Scientist: The target is a Cupin 2 conserved barrel domain-containing protein from Denitratisoma.

Target sequence: MKTTTFKKLCISALLATSALCHAGEPAANAPAPKTADLLTYDRLYTGKNGESHFDKVTVNFKVFQYANDVPPVWVESAGLRPAKAVQFMASPTGWDGRANHPPPRRQFFIVLTGAVAFTASDGETRTLRPGQVLLMEDHQGKGHGSYNADQGISTVVAIPLAD

Starting minibinder, 65 residues: SREEAFDAAHDFLIEKLKELSDDGGPIEAFESTKGSPAGVFDVYQYLRLRFDVDAVEEVEERLSA

Structure prediction before any mutation:
């Protein structure tokens, strides 16, 4: 028996899923997705006495359909955030920026490969892995430290916001 | 030495930050980052993104010494 038969079985299962997707309902009838089921990311903020702390942001989505007969997408309900810049960076092995410092502005940080740890001035550490997002809003106090938590090089995107 | 070069670059960047900042808080925080390559990068980035000051040539000059 050839490997072709095995692939046909796998394709059949995947195609059944695809066939169900084509029967999508009109955007006006579809409920908005529950935000906790799609995207939640970490946030650093400045609290009392200039100490930084972590919490989480749950993204609220709304339906957006820009043409009839086109399946809708979901976009963040809060709208767009103007960015000042987009910067790709790589942290070498052993990068150690644990001394606390404020970010220059409100800033998104997204890990692409590896792992980067962030320690708030209150002592809590959260490690971001590929696809995880951190919003830094601790620019008005002690800030945070960070270090490369991977055994190799970590790659990230930093997006300082315009405001 | 390499450590002295990083310290010299860091000292330069801190003096630039003092010239631009009215707020003692960020200066004190960044002074504590001295002694590592991460500290040099962090002050350099702050100047660039907060004040639109790109001191890359001054940093590279000191690191090349």
């Amino acid at each position: 028996m050839k490997t072709t038969t095995f692939k046909k079985l796998c394709i059949s299962a995947l195609l059944a899923t695809s066939a169900l997707c084509h029967a999508g309902e009109p955007a006006a009838n579809a409920p908005a997705p529950k935000t906790a089921d799609l995207l939640t990311y970490d946030r650093l903020y400045t609290g009392k006495n200039g100490e930084s702390h972590f919490d989480k942001v749950t993204v609220n989505f709304k339906v957006f359909q820009y043409a009839n007969d086109v399946p809708p997408v979901w976009v963040e309900s809060a709208g767009l955030r103007p960015a000042k810049a987009v910067q790709f960076m790589a942290s070498p092995t052993g990068w150690d920026g644990r001394a606390n410092h404020p970010p220059p502005r409100r800033q998104f940080f997204i890990v692409l490969t590896g792992a980067v740890a962030f320690t708030a001035s209150d002592g809590e550490t959260r490690t971001l892995r590929p696809g995880q997002v951190l919003l830094m809003e601790d620019h008005q106090g002690k800030g945070h430290g960070s270090y490369n938590a991977d055994q190799g090089i970590s790659t990230v995107v930093a997006i300082p916001l315009a405001d | 030495s390499r450590e002295e070069a990083f310290d010299a670059a860091h000292d330069f960047l801190i003096e630039k930050l003092k010239e631009l900042s009215d707020d003692g808080g960020p200066i004190e925080a960044f002074e504590s980052t001295k002694g590592s390559p991460a500290g040099v990068f962090d002050v350099y980035q702050y100047l660039r993104l907060r004040f639109d000051v790109d001191a890359v040539e001054e940093v590279e000059e000191r690191l090349s010494a």

Where does the binder sit?

Colleague: Mainly against a target loop running from W95 through H101 and three prolines, P102 to P104, to R105. Binder helices 2 and 3 cover it, with polar links to target Q87 and K84. All structures and outcomes here are computational estimates, and none has been measured.

Scientist: What does L49D do to the binder?

Colleague: It is expected to hurt. L49, in helix 3, rests against target P104 and P160 and makes a backbone hydrogen bond to target R105. The mutant cannot be placed reliably, probably because a charge suits this nonpolar patch poorly.

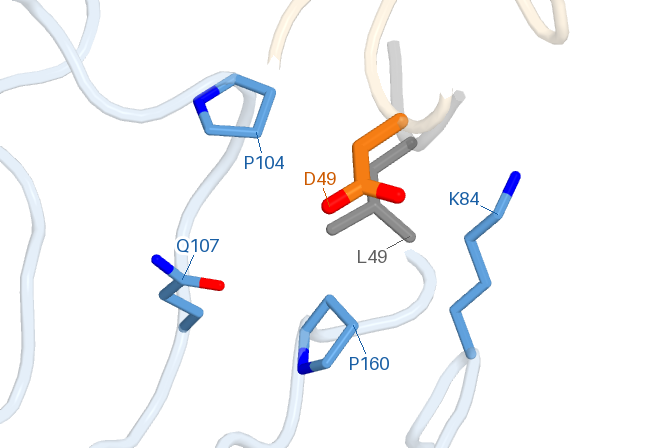
L49D near target K84, P104 and P160, with the old side chain gray, the new one orange and target residues blue. Throughout, dashed lines are the polar contacts of just the one model drawn; only those that persist from model to model count as bonds in the text.

Scientist: And G25A?

Colleague: It is about neutral by the score. Neither residue at this helix 2 position keeps a contact with the target, and the starting design remains the current lead.

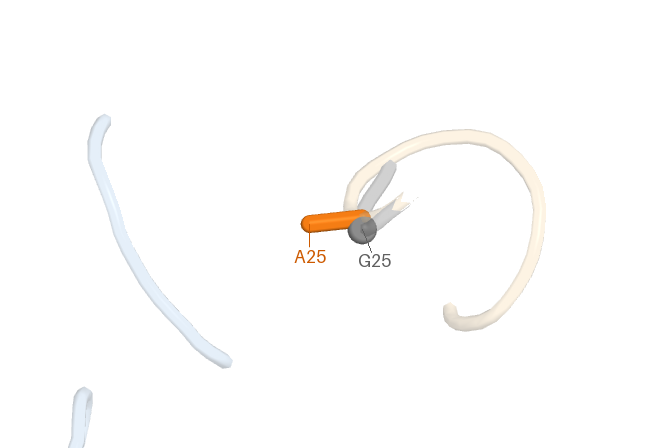
G25A, with no target residue near enough to draw.

Scientist: What about A29P + P37M?

Colleague: The pair is computed to be unfavorable. A29 in helix 2 only grazes target N100 to P102, as P37 in helix 3 does target W95, yet the mutant has no dependable binding mode. Proline may distort helix 2, though either mutation could be responsible.

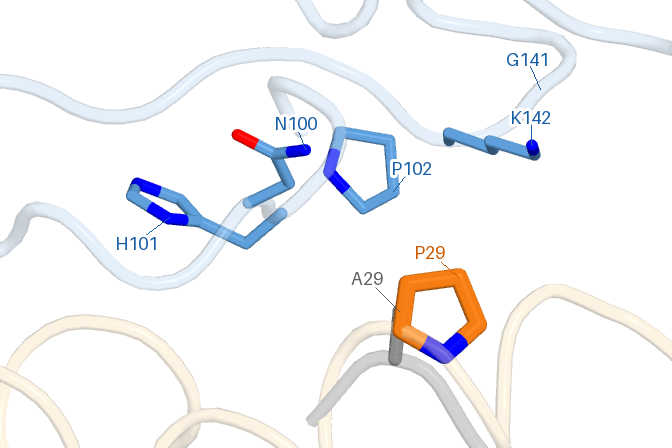
A29P near target N100, H101 and P102.

Scientist: How does G25A + D42F fare?

Colleague: It is superior by the score and becomes the current lead. In helix 3, D42 touches and hydrogen-bonds to target H101. F42 gives up that bond but lies against target W95, G97 and H101. Binder P37 also gains contact with target D96, while binder F30 loses target H101. Since G25A alone is neutral, the gain probably comes from an aromatic ring meeting the target's rings.

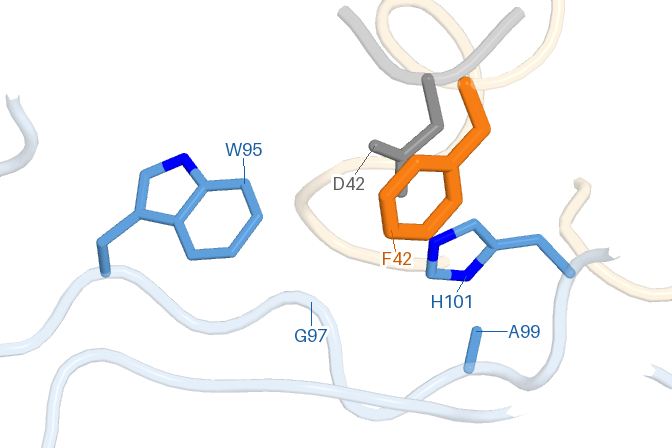
D42F near target W95, G97 and H101.

Scientist: And adding P26A + Y46F?

Colleague: That is expected to help greatly, and both join the current lead. Y46 in helix 3 covers target P103 and P104, and F46 reaches P102 too. In helix 2, A26 only brushes target P102, where P26 rested. Binder D23 now hydrogen-bonds to the backbone of target G141, and binder A25 and A29 meet target G141 and N100, respectively. The links from binder P37 to target D96 and binder R48 to target Q87 go. Dropping the hydroxyl may suit the nonpolar prolines, and replacing P26 may let helix 2 settle, but their shares cannot be separated.

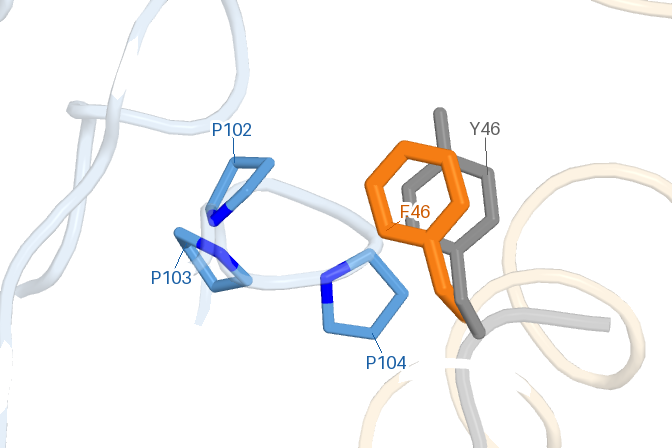
Y46F beside target P102, P103 and P104.

Scientist: What happens with A38E?

Colleague: The mutant is inferior by the score. A38 in helix 3 touches target W95. Glutamate keeps that contact but also meets target D96, so like charges may repel.

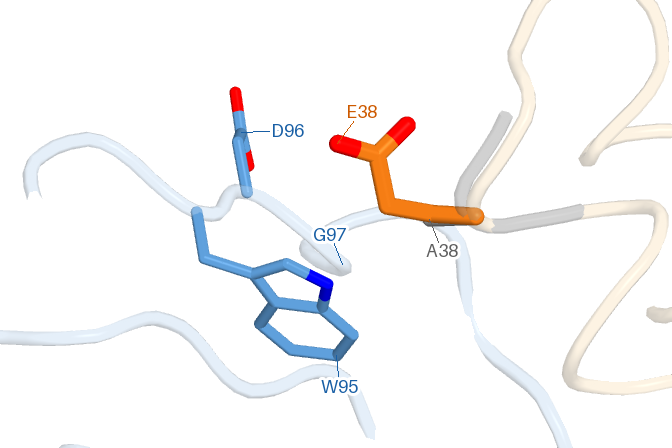
A38E near target W95, D96 and G97.

Scientist: T33V + R50M?

Colleague: Computed to be strongly unfavorable, with no reliable placement. In the current lead, T33 in helix 2 touches target A99, while R50 in helix 3 lies on target P104 and hydrogen-bonds to the target backbone at P104 and H139. Methionine cannot supply those bonds, a plausible cost, although valine may contribute.

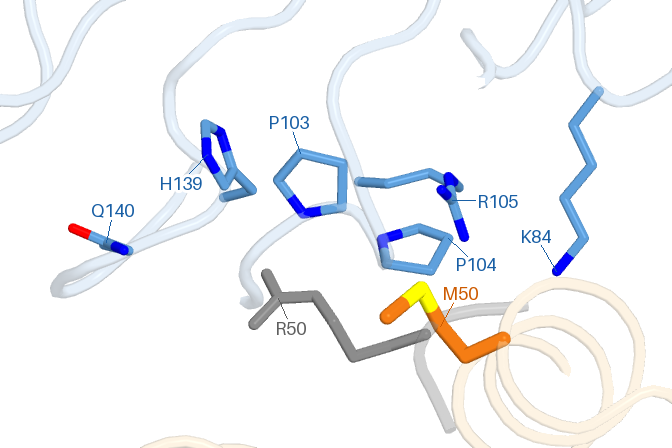
R50M near target P104, R105 and H139.

Scientist: How about L49F + R50L?

Colleague: It is expected to hurt badly, and the binder's position becomes uncertain. Both original residues rest on target P104. Phenylalanine may crowd that spot, and leucine lacks arginine's hydrogen-bonding group.

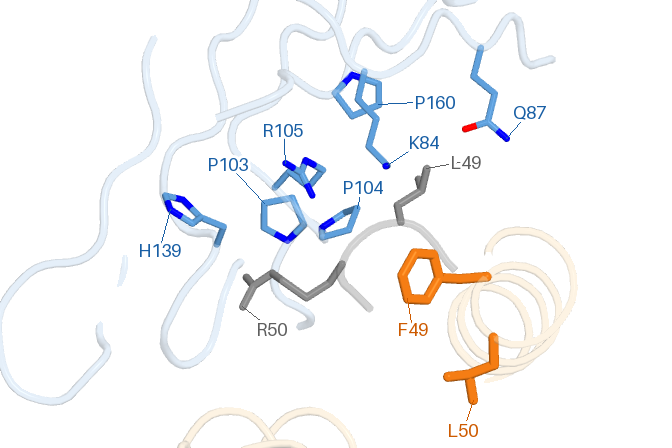
L49F + R50L, overlaid on the current lead's pose, near target P104, H139 and P160.

Scientist: And F46L + D52Y?

Colleague: Far inferior by the score, with no trustworthy arrangement. The mutant removes both the ring covering the target's prolines and the salt bridge from binder loop residue D52 to target K84. Either loss could matter.

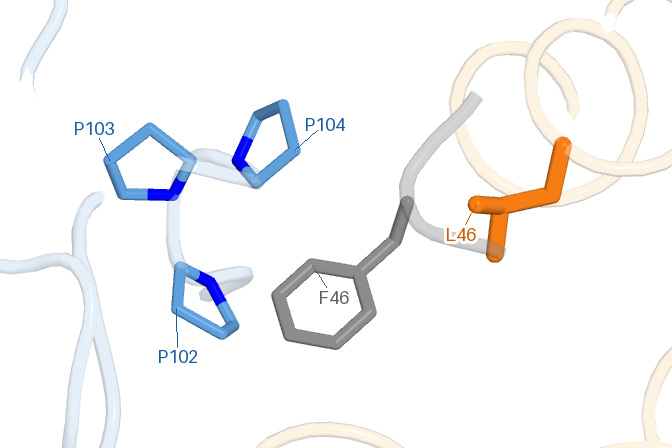
F46L, overlaid on the current lead's pose, beside target P102 to P104.

Scientist: What does F41W + L49I do?

Colleague: It is computed to be very unfavorable. F41 in helix 3 sits against target W95, whereas W41 merely skims target Q87 and M89. I49 still touches target P104 and P160 but loses the bond to R105. The binder shifts, parting its A29 from target N100 and breaking its R50 bond to target P104. Extra bulk at 41 or altered branching at 49 may spoil the fit.

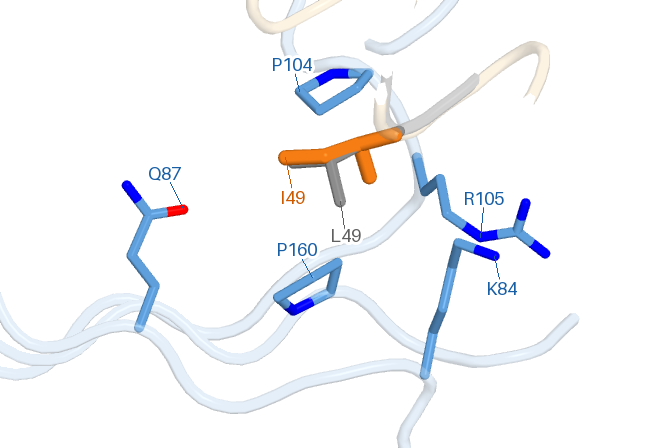
L49I near target P104, R105 and P160.

Scientist: And F46D alone?

Colleague: That is expected to hurt severely. A small charged group replaces the ring on target P102 to P104, and no convincing pose emerges. This suggests that the prolines need a nonpolar partner.

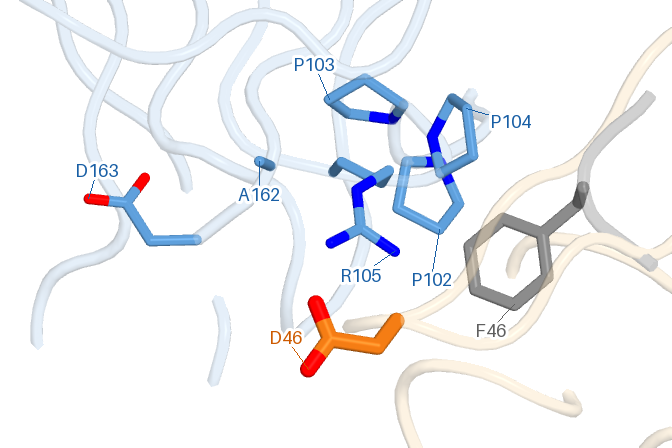
F46D, overlaid on the current lead's pose, near target P102 to R105.

Scientist: What about F30N?

Colleague: By the score it is far inferior. F30 in helix 2 lies against target H101 and P102 in the current lead, and the mutant cannot be positioned with confidence. Asparagine is presumably too small and polar to cover those rings.

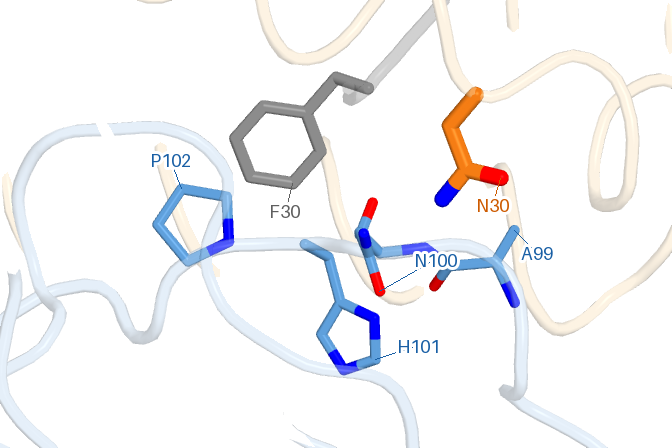
F30N, overlaid on the current lead's pose, near target H101 and P102.

Scientist: F42Y + R50Y?

Colleague: The pair is computed to be highly unfavorable, leaving the pose unresolved. Y42 adds a hydroxyl where F42 meets target W95, G97 and H101, and Y50 is unlikely to reproduce arginine's bonds to the target backbone. Neither effect is isolated.

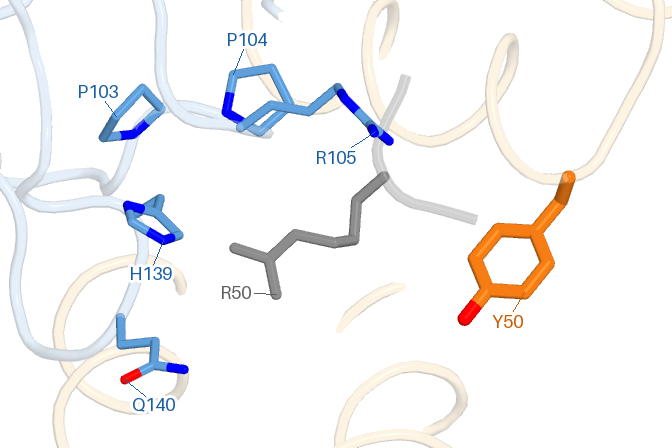
R50Y, overlaid on the current lead's pose, near target P104 and H139.

Scientist: How does A25T + A29R compare?

Colleague: It is inferior by the score. T25 still touches target G141. R29 keeps alanine's contacts with target N100 and K142, adding P102 and a bond to the N100 backbone, and binder R48 regains target Q87. However, binder D23 and R50 lose their bonds to target G141 and P104, and binder F46 leaves target P102. The larger side chains may be displacing more useful contacts.

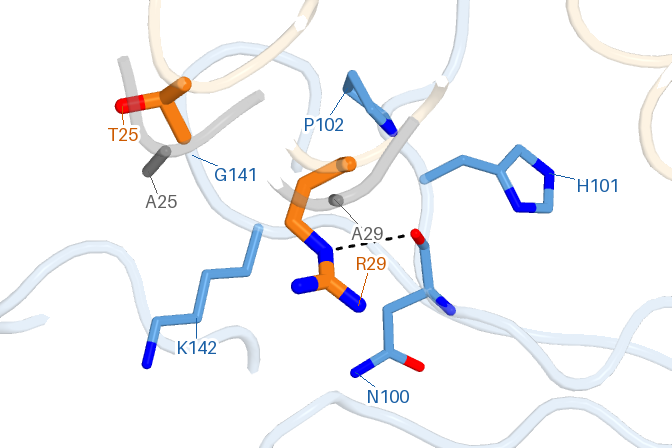
A25T + A29R near target N100, P102, G141 and K142.

Scientist: And A26I + S64A?

Colleague: They are expected to hurt. I26 presses on target P102, but binder D23 loses its bond to target G141, and binder A29 leaves target N100 and K142. Position 64, in helix 4, has no lasting target contact either way, so isoleucine may be wedging helix 2 away.

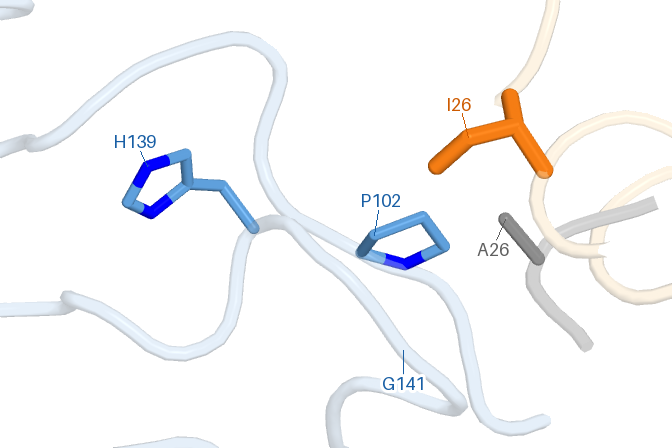
A26I near target P102, H139 and G141.

Scientist: What does A29S do?

Colleague: It is computed to be favorable and enters the current lead. Serine keeps the contacts with target N100 and K142 and adds a hydrogen bond to the K142 backbone. Binder A26 also gains a backbone-to-backbone bond with target G141. The hydroxyl seems small enough to add a bond without crowding its neighbors.

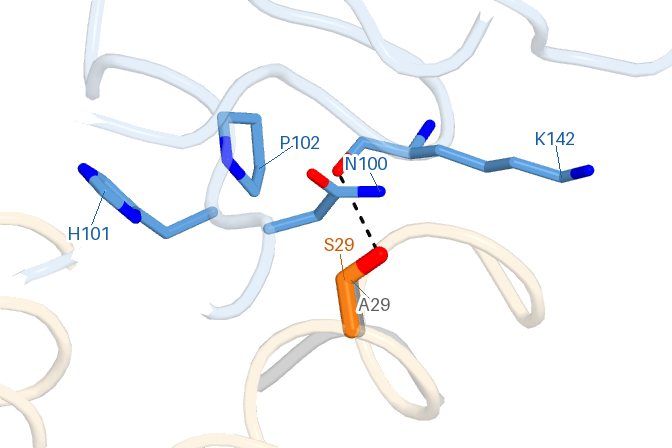
A29S near target N100 and K142.

Scientist: And F6Y + A38G?

Colleague: That mutant is far inferior by the score. Position 6, in helix 1, holds no target contact before or after, while G38 loses alanine's contact with target W95. Binder Q45 loses its hydrogen bond to target Q87, though binder P37 and L49 pick up target D96 and K84. Glycine may both leave a gap and loosen helix 3, but it is not tested alone.

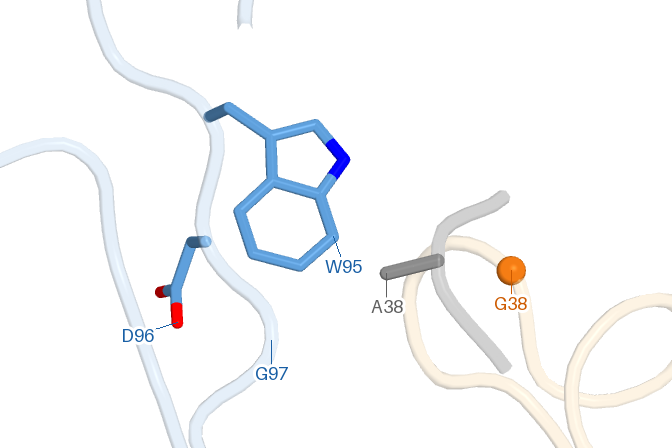
A38G near target W95, D96 and G97.

Scientist: Which design is best overall?

Colleague: The one carrying G25A + P26A + A29S + D42F + Y46F. It is far superior to the start by the score, and its interface is predicted with confidence.

Final sequence: SREEAFDAAHDFLIEKLKELSDDGAAIESFESTKGSPAGVFFVYQFLRLRFDVDAVEEVEERLSA

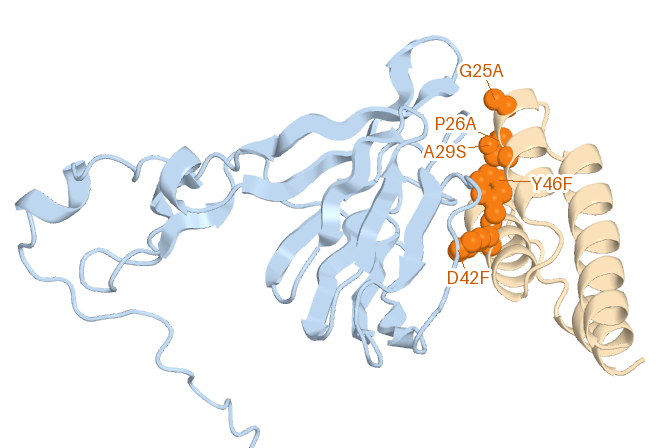
The final complex, with the target pale blue, the binder pale orange and side chains that differ from the start as orange spheres.

Scientist: So what does this target want from a binder?

Colleague: The predictions favor nonpolar cover for the rings of its loop: binder F30 and F46 along target H101 to P104, binder A38, F41 and F42 around target W95, and binder L49 on target P104. Along helix 2 they favor small residues, alanine at 25 and 26 and serine at 29, which probably let the binder approach the backbone of target G141 and K142. The best design also keeps polar links from binder D23, Q45, R50 and D52, although their individual worth is not isolated.

The predictions disfavor acidic side chains at binder positions 38, 46 and 49, and asparagine at 30. Less certainly, because the mutations come in pairs, they argue against replacing R50, adding bulk at 26, 29 or 41, and placing proline at 29 or glycine at 38.